# A helical minibinder against an NAD(P)H-dependent oxidoreductase

A phenylalanine on a surface loop is the landmark of this site, offering an aromatic ring for a binder to close around. The target is an NAD(P)H-dependent oxidoreductase from Pseudonocardiaceae, and the binder is a 64-residue pair of helices. Every structure and outcome here is a computed prediction, untested by experiment.

Target sequence: MTTILAISGSLRAASLNTALLRAAREHSPEGVEVVLYTGLADVPHYNGDLDDDHHLPAAVADLRARIGEADGLLVASPEYNHSVPGVLKNAIDWASRPKGASALQDKDIAVIGASTGNFGTARAQIALRQVFAATHSRVLLSPEVLVFTAHQRFDGAGDLHDTTTADLLRETLAALRDQIADRRAPAR

Starting binder: HLDPHAQNQLQQLIARLRIIVAVERHARDSGADPGEAARVIRELAETLAADVAEFVEEQRRARR

In silico complex, binder last:
């Protein structure tokens, strides 16, 4: 069983990016369990003065532990101001420490996004890929998941009714699972 | 041959190109405002081209 921690970059209850992660959990391939992270709002602003074993905020310790225990990450981000949401970037800043030994070091990550517009969070995803390059994470190259006009893809109950998107989510999770398995394979 | 860090950087440049293609395909298929889509696609492509040029220059300097 491969456990994927799913992080939404939106705190809004009705966020389509959170709904996209629920859909990913519902449509996950065999051997994959998707677990939604619910602690994003509790992560305080990054402060290096608190970043040591004796002062570490409990929410940060939990974030780092959850990322470290997960086999991989699935990040679904809205695009705020052409970029990564502040709350998501803040969590990444905490999780990227300590340098060289962080929970993000060598972590396999898939980046996806949903927007009501016609750009599918493209700029946020580009920014996130650059952020995760700096954390020395292993971001999945393909497939790309940009959900355009996302409000039209979910019904009133928040369930995804677009089969093309559902298939892409399953394919993405399968590719992430396979990338995780390749990282763990003995040297040939 | 590229070191592992440079290989990862190249893969992310390729991933950005795939994202641009996905945006273009959606704009063509959906009938979205072609002027707005063209401006966004051009901006993303120009930024990518600049970053590719910078990557190439960094690799040439690393060989000295």
């Amino acid at each position: 069983m491969t456990t994927i921690l799913a992080i939404s970059g939106s705190l809004r209850a009705a966020s389509l990016n959170t709904a996209l992660l629920r859909a990913a959990r519902e449509h996950s391939p065999e051997g994959v369990e998707v677990v939604l992270y619910t602690g994003l709002a509790d992560v305080p602003h990054y402060n290096g003065d608190l970043d040591d074993d004796h002062h570490l905020p409990a929410a940060v310790a939990d974030l780092r532990a959850r990322i470290g225990e997960a086999d991989g990450l699935l990040v679904a981000s809205p695009e705020y101001n052409h970029s990564v949401p502040g709350v998501l970037k803040n969590a990444i800043d905490w999780a990227s420490r300590p340098k060289g030994a962080s929970a993000l070091q060598d972590k396999d990550i898939a980046v996806i996004g949903a927007s009501t517009g016609n750009f599918g969070t493209a700029r946020a995803q580009i920014a996130l890929r650059q952020v995760f390059a700096a954390t020395h994470s292993r971001v999945l190259l393909s497939p790309e998941v940009l959900v355009f006009t996302a409000h039209q893809r979910f019904d009133g109950a928040g369930d995804l009714h677009d089969t093309t998107t559902a298939d892409l989510l399953r394919e993405t999770l399968a590719a992430l699972r396979d990338q995780i398995a390749d990282r763990r394979a003995p040297a040939r | 041959h590229l070191d592992p860090h440079a290989q990862n950087q190249l893969q992310q440049l390729i991933a950005r190109l795939r994202i641009i293609v996905a945006v273009e395909r959606h704009a063509r298929d959906s009938g979205a405002d072609p002027g707005e889509a063209a401006r966004v696609i051009r901006e993303l492509a120009e930024t990518l081209a600049a970053d590719v040029a910078e990557f190439v220059e960094e690799q040439r300097r690393a060989r000295r």

That ring belongs to target Phe119, and binder Val23, Glu36 and Val40 gather around it. Beside it, binder His26 hydrogen-bonds to target Asn118 and leans on Phe148. The binder's first helix also crosses a target helix, where its Ile19 sits against Ala122, Ile126 and the strand residue Leu146. Nearby, binder Gln12 hydrogen-bonds to target Arg129, and binder Arg18 forms a salt bridge with target Glu144.

Each variant is compared with the baseline, the best design up to that point. Mutations are always in the binder.

## Along the first helix

Q9H gives a poorer predicted binder than the starting design. Neither glutamine nor histidine at this early position in the first helix keeps a lasting contact with the target. Farther along, the salt bridge from binder Arg18 to target Glu144 disappears. That loss may matter, but the local contacts do not explain it, and the mutation is dropped.

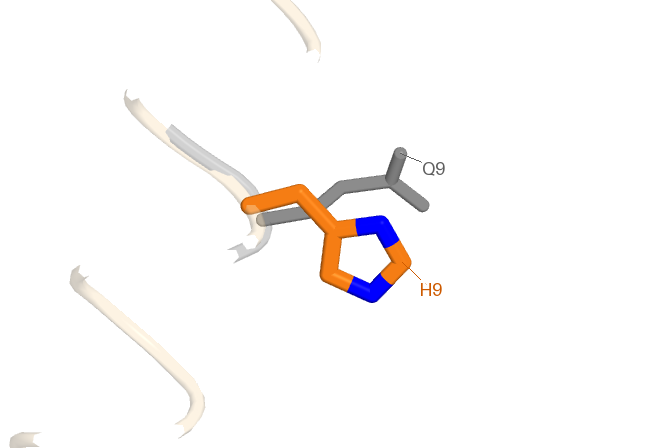
Q9H, with no target residue near enough to draw; close-ups show the old side chain in gray, the new one in orange and target residues in blue. The close-ups each come from a single predicted structure, whose polar contacts are dashed; the text goes by what most predictions agree on, which may be fewer bonds.

Pairing R16Q with A27T, both in the first helix, leaves predicted binding about the same. Gln16 rests on target Ile126 as the arginine did, and Thr27 reaches target Phe119, which the alanine did not reliably do. Binder Glu43 also gains a salt bridge with target Arg123. The added contacts bring no net benefit, so the baseline stays.

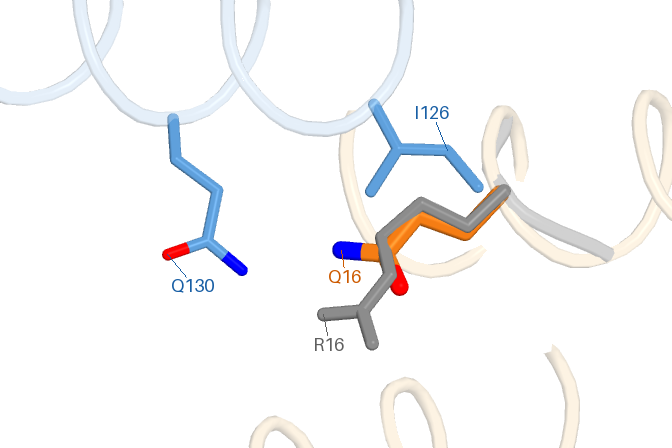
R16Q beside target Ile126 and Gln130.

With A27T alone, the predicted effect is again neutral. The threonine still meets target Phe119, but a little more surface against an already surrounded ring seems to be worth little. It is not retained.

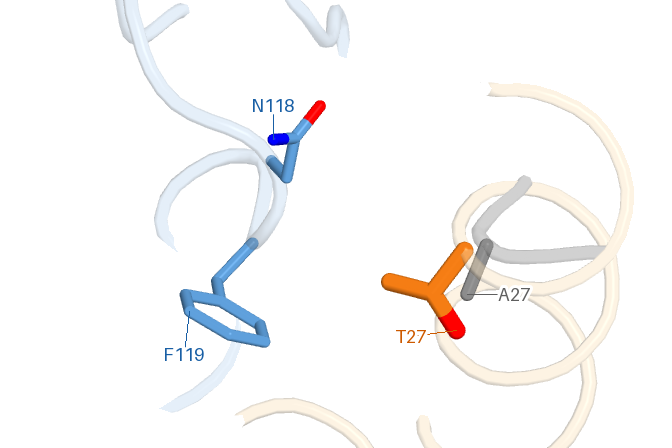
A27T near target Asn118 and Phe119.

## Around Leu141 and Asn118

The variant carrying Q11K and D51N is a better predicted binder. Lys11, in the first helix, only grazes target Leu141, just as the glutamine did. In the second helix, Asn51 gives up the aspartate's faint contact with target Gln130, and binder Ala32 slips off target Asn118. These contacts do not account for the gain. Both mutations make the binder less negative, which might help electrostatically, but neither can be credited separately. Both enter the baseline.

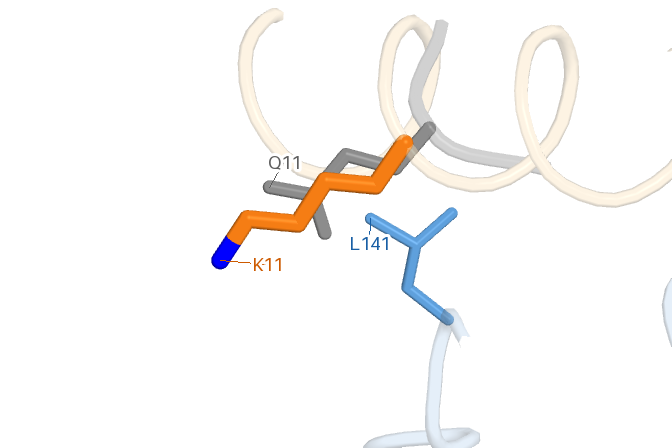
Q11K next to target Leu141.

For N8D with A32I, the predicted effect is strongly negative. Position 8, near the start of the first helix, has no persistent partner as either asparagine or aspartate. Ile32, in the loop between the binder's helices, presses against target Asn118 where alanine only brushed it. A branched side chain may strain that turn, or the new charge may be unwelcome. The pair is discarded without revealing which.

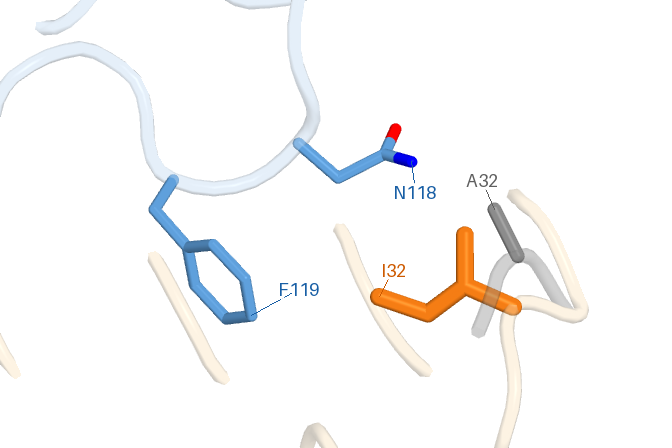
A32I alongside target Asn118 and Phe119.

I14D together with I19L makes a far poorer predicted binder. The model can no longer place the binder with confidence, so there are no new contacts to read. In the baseline, Ile14 covers target Leu141, and Ile19 fills the patch formed by target Ala122, Ile126 and Leu146. Putting a carboxylate against a leucine is the more obvious suspect, though leucine's different branching could also spoil the fit at 19. Both isoleucines stay.

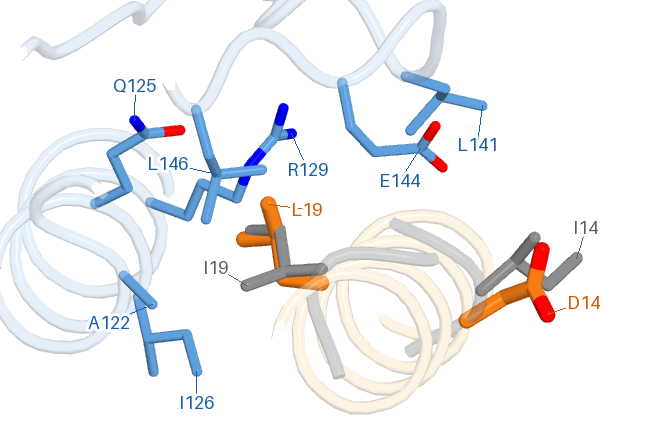
I19L and I14D with target residues including Ala122, Ile126, Leu141 and Leu146.

## The Gln130 flank and the aromatic patch

R16Q, now alone and on the baseline containing Lys11 and Asn51, has a positive predicted effect. Gln16 keeps the contact with target Ile126 and adds a hydrogen bond to target Gln130. The binder's N-terminal end engages too: His5 stacks against and hydrogen-bonds to target His136, and Asn8 bonds to the backbone of target Ser137.

A shorter, neutral side chain plausibly lets the helix settle beside a surface that already carries target Arg129. The same mutation made no such bond and brought no gain when paired with A27T on the starting design, so its value appears to depend on context. R16Q is carried forward.

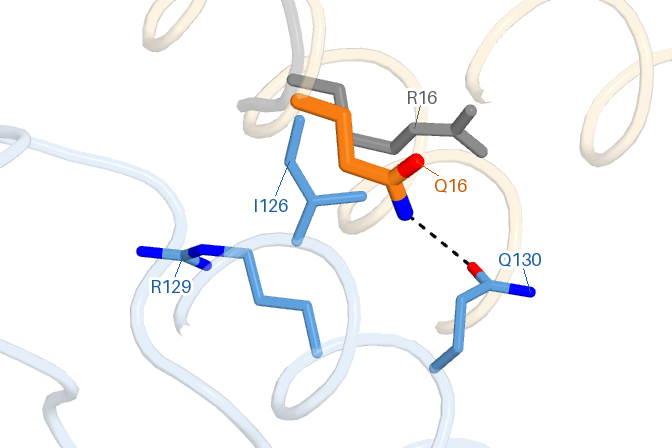
R16Q among target Ile126, Arg129 and Gln130.

Q9H on this baseline makes no appreciable difference to predicted binding. Where glutamine skimmed target Ala133, histidine lies against it and hydrogen-bonds to target Gln130. However, the hydrogen bonds from binder His5 and Asn8 are lost, as is the contact between binder Leu44 and target Ala122. It looks like an even trade, and Gln9 remains.

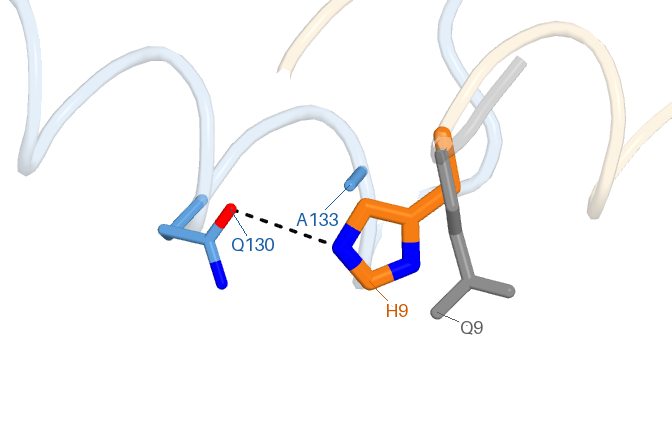
Q9H near target Gln130 and Ala133.

The predicted effect of A37Q, in the second helix, is likewise neutral. Glutamine makes fuller contact with target Phe119 than alanine did, while binder Ala32 loses its contact with target Asn118. As with Thr27, adding to the ring's surroundings yields nothing overall, and the baseline is unchanged.

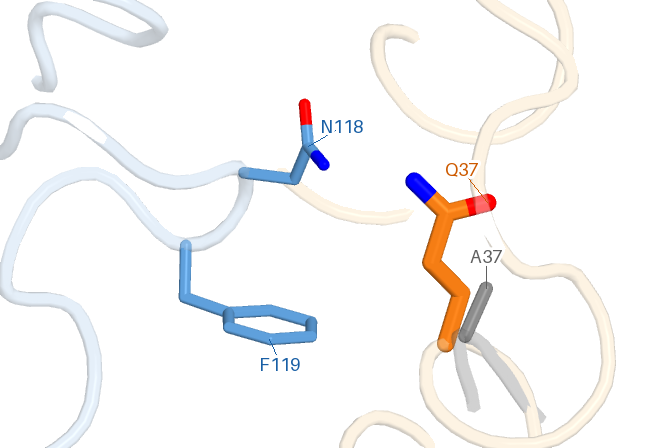
A37Q beside target Asn118 and Phe119.

H26W produces a poorer predicted binder. Tryptophan still lies against target Phe148 but loses both the hydrogen bond and the close fit that histidine had with target Asn118. Binder Ala32 also leaves Asn118, and binder Arg18 leaves target Ser142. Histidine seems to suit this spot because one compact ring serves both an aromatic neighbour and a polar one, and it is kept.

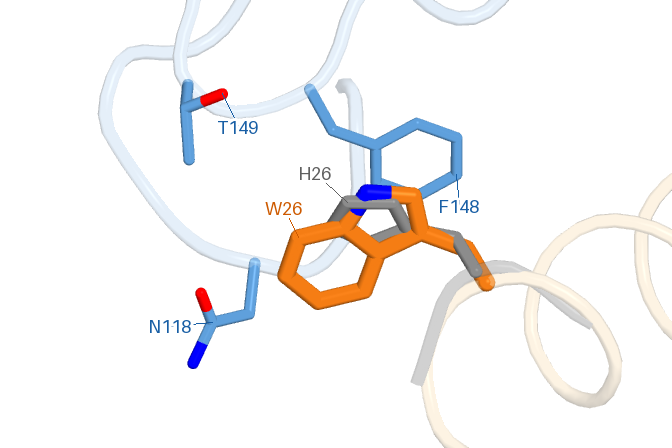
H26W with target Asn118, Phe148 and Thr149.

L13H has a large negative predicted effect. Either side chain makes only glancing contact with target Gln130, yet the first helix loses its links from His5 to target His136, Ala15 to target Leu141 and Gln16 to target Gln130. Leu13 may support the binder's own helical packing, so that a polar ring here disturbs the face presented to the target. The leucine stays.

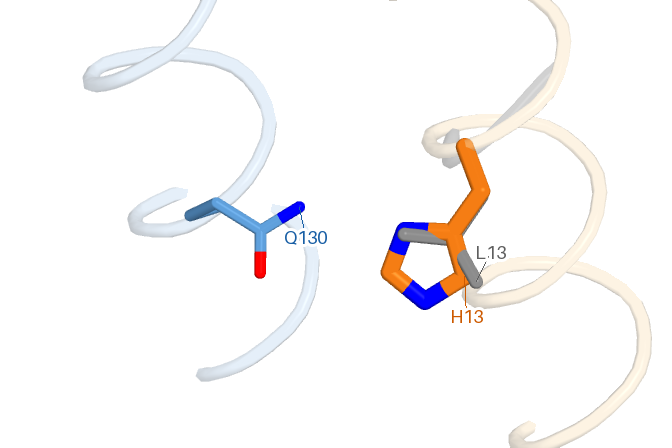
L13H next to target Gln130.

## Arg123 and the margins of the interface

With E43L in the second helix, the design becomes a poorer predicted binder. Glu43 lies along target Arg123, forms a salt bridge with it and hydrogen-bonds to target His82. Leucine can make neither polar interaction and hardly reaches the arginine. The likely cost is leaving that positive charge without its partner, and the mutation is set aside.

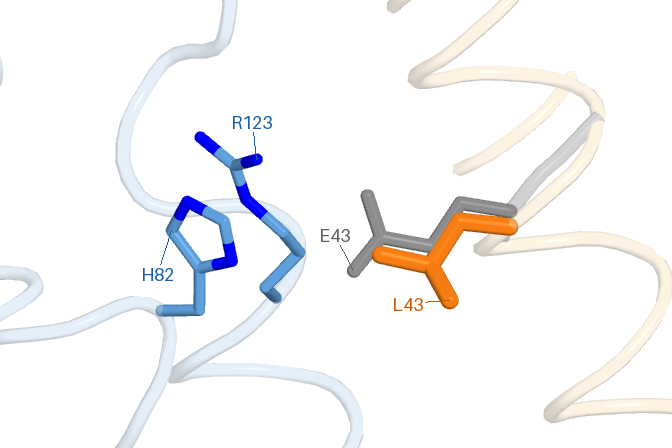
E43L facing target His82 and Arg123.

Combining Q9H with V56I leaves the prediction essentially level. His9 again bonds to target Gln130 and covers target Ala133, and binder Leu44 again loses target Ala122. Position 56, late in the second helix, makes no regular contact as valine or isoleucine. Neither mutation is adopted.

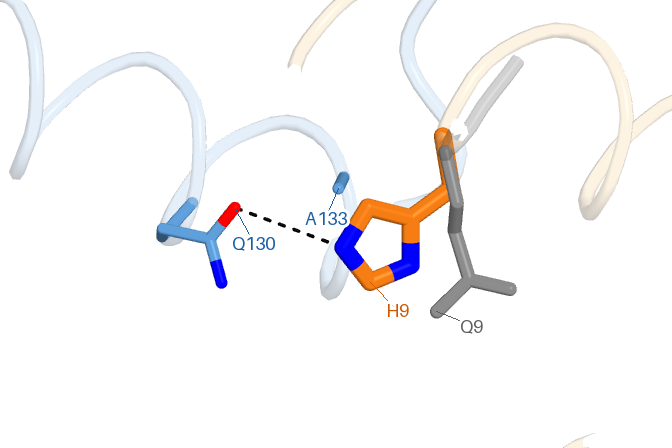
Q9H with target Gln130 and Ala133.

Q16Y plus H26Y is a much poorer predicted binder. Each tyrosine keeps a nonpolar contact, Tyr16 with target Ile126 and Tyr26 with target Phe148, but the hydrogen bonds to target Gln130 and Asn118 are gone. Binder Gln12, Ala15 and Arg18 also lose packing against target Arg129, Leu141 and Ser142, respectively, suggesting that the bulkier rings displace the helix. The change at 26 echoes the tryptophan result, though the blame cannot be divided here. The baseline stands.

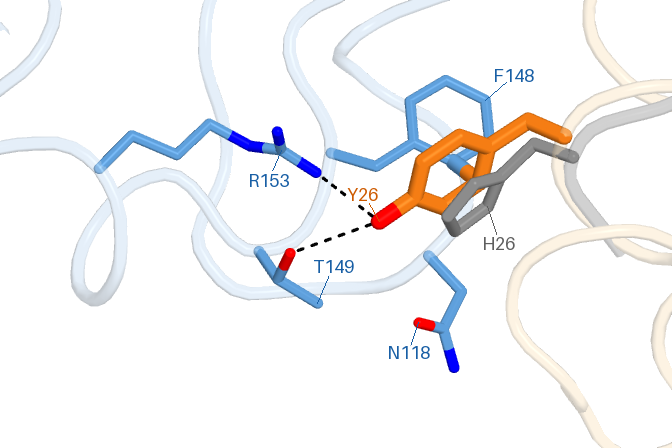
H26Y near target Asn118, Phe148, Thr149 and Arg153.

For E36L with E43D, both in the second helix, the predicted effect is negligible. Leu36 rests against target Phe119 as the glutamate did. Asp43 loses the bond to target His82 and the packing along target Arg123, but preserves the salt bridge. Set beside E43L, this suggests that charge matters more than length at 43, although Leu36 could be masking a cost. The pair is not kept.

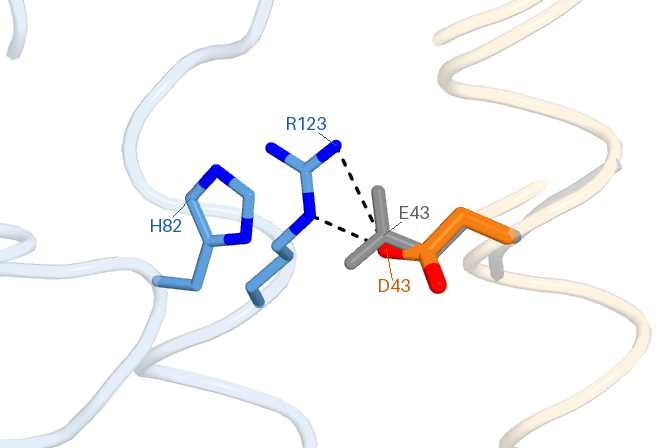
E43D facing target His82 and Arg123.

When K11L and A15Q are combined, the predicted effect is sharply negative. Locally the contacts look richer: Leu11 sits more fully on target Leu141 than lysine did, and Gln15 retains alanine's contacts with target Arg129 and Leu141 while bonding to the Leu141 backbone. But binder Gln12, Ile14 and Arg18 lose packing against target Arg129, Leu141 and Ser142, respectively. A larger residue at 15 may wedge the helix away, though removing the lysine could also contribute. Both mutations are rejected.

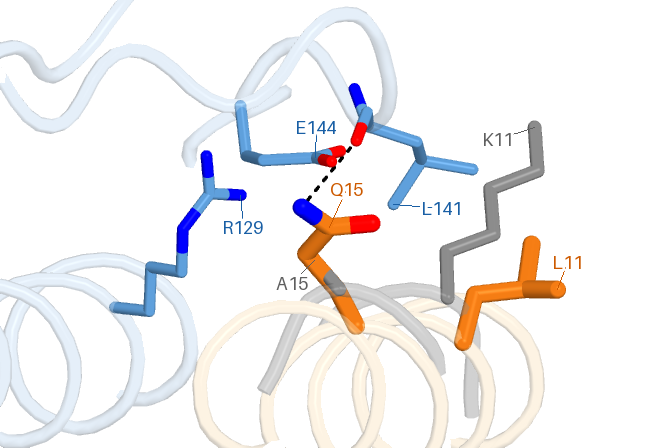
A15Q and K11L with target Arg129, Leu141 and Glu144.

E36M yields a poorer predicted binder. Methionine touches target Phe119 just as glutamate does, so the contacts offer no explanation. Loss of charge is not a sufficient account either, since leucine was tolerated here alongside E43D. Glu36 is retained.

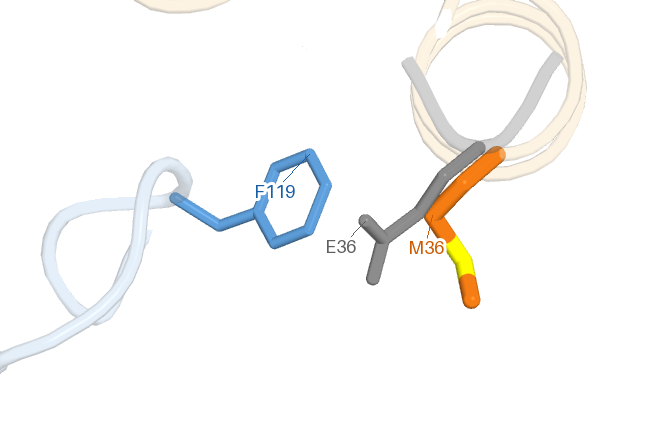
E36M against target Phe119.

## The whole interface

The best design carries Q11K, R16Q and D51N. It is a far better predicted binder than the starting design, and its interface is modelled with confidence.

Final binder: HLDPHAQNQLKQLIAQLRIIVAVERHARDSGADPGEAARVIRELAETLAANVAEFVEEQRRARR

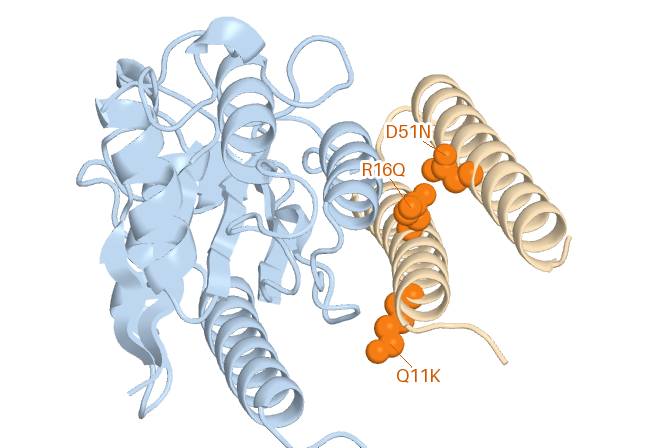
The final complex, with the target in pale blue, the binder in pale orange and side chains that differ from the start as orange spheres.

The predictions favor a first helix that lies close to the target, with a nonpolar centre: binder Ile19 against target Ala122, Ile126 and Leu146, Ile14 against target Leu141, and a small Ala15 between target Arg129 and Leu141. Binder Val23, Glu36 and Val40 appear to cover target Phe119 adequately, since extra contact from 27 or 37 adds no predicted benefit.

Around that centre, they favor well-matched polar groups: glutamine at binder 16 for target Gln130, histidine at 26 for target Asn118 and Phe148, and an acid at 43 for target Arg123. Binder Gln12 and Arg18 hold target Arg129 and Glu144, while His5 and Asn8 extend the interface to target His136 and Ser137. Lys11 and Asn51 are supported as a pair.

The predictions argue against larger aromatics at binder 26, histidine in place of Leu13, methionine at 36 and leucine in place of the acid at 43. Acids at 8 or 14 and added bulk at 15, 16 or 32 are also suspect, though each is seen only alongside another mutation. Above all, they favor keeping the first helix seated along its length over gaining a local contact at its neighbours' expense.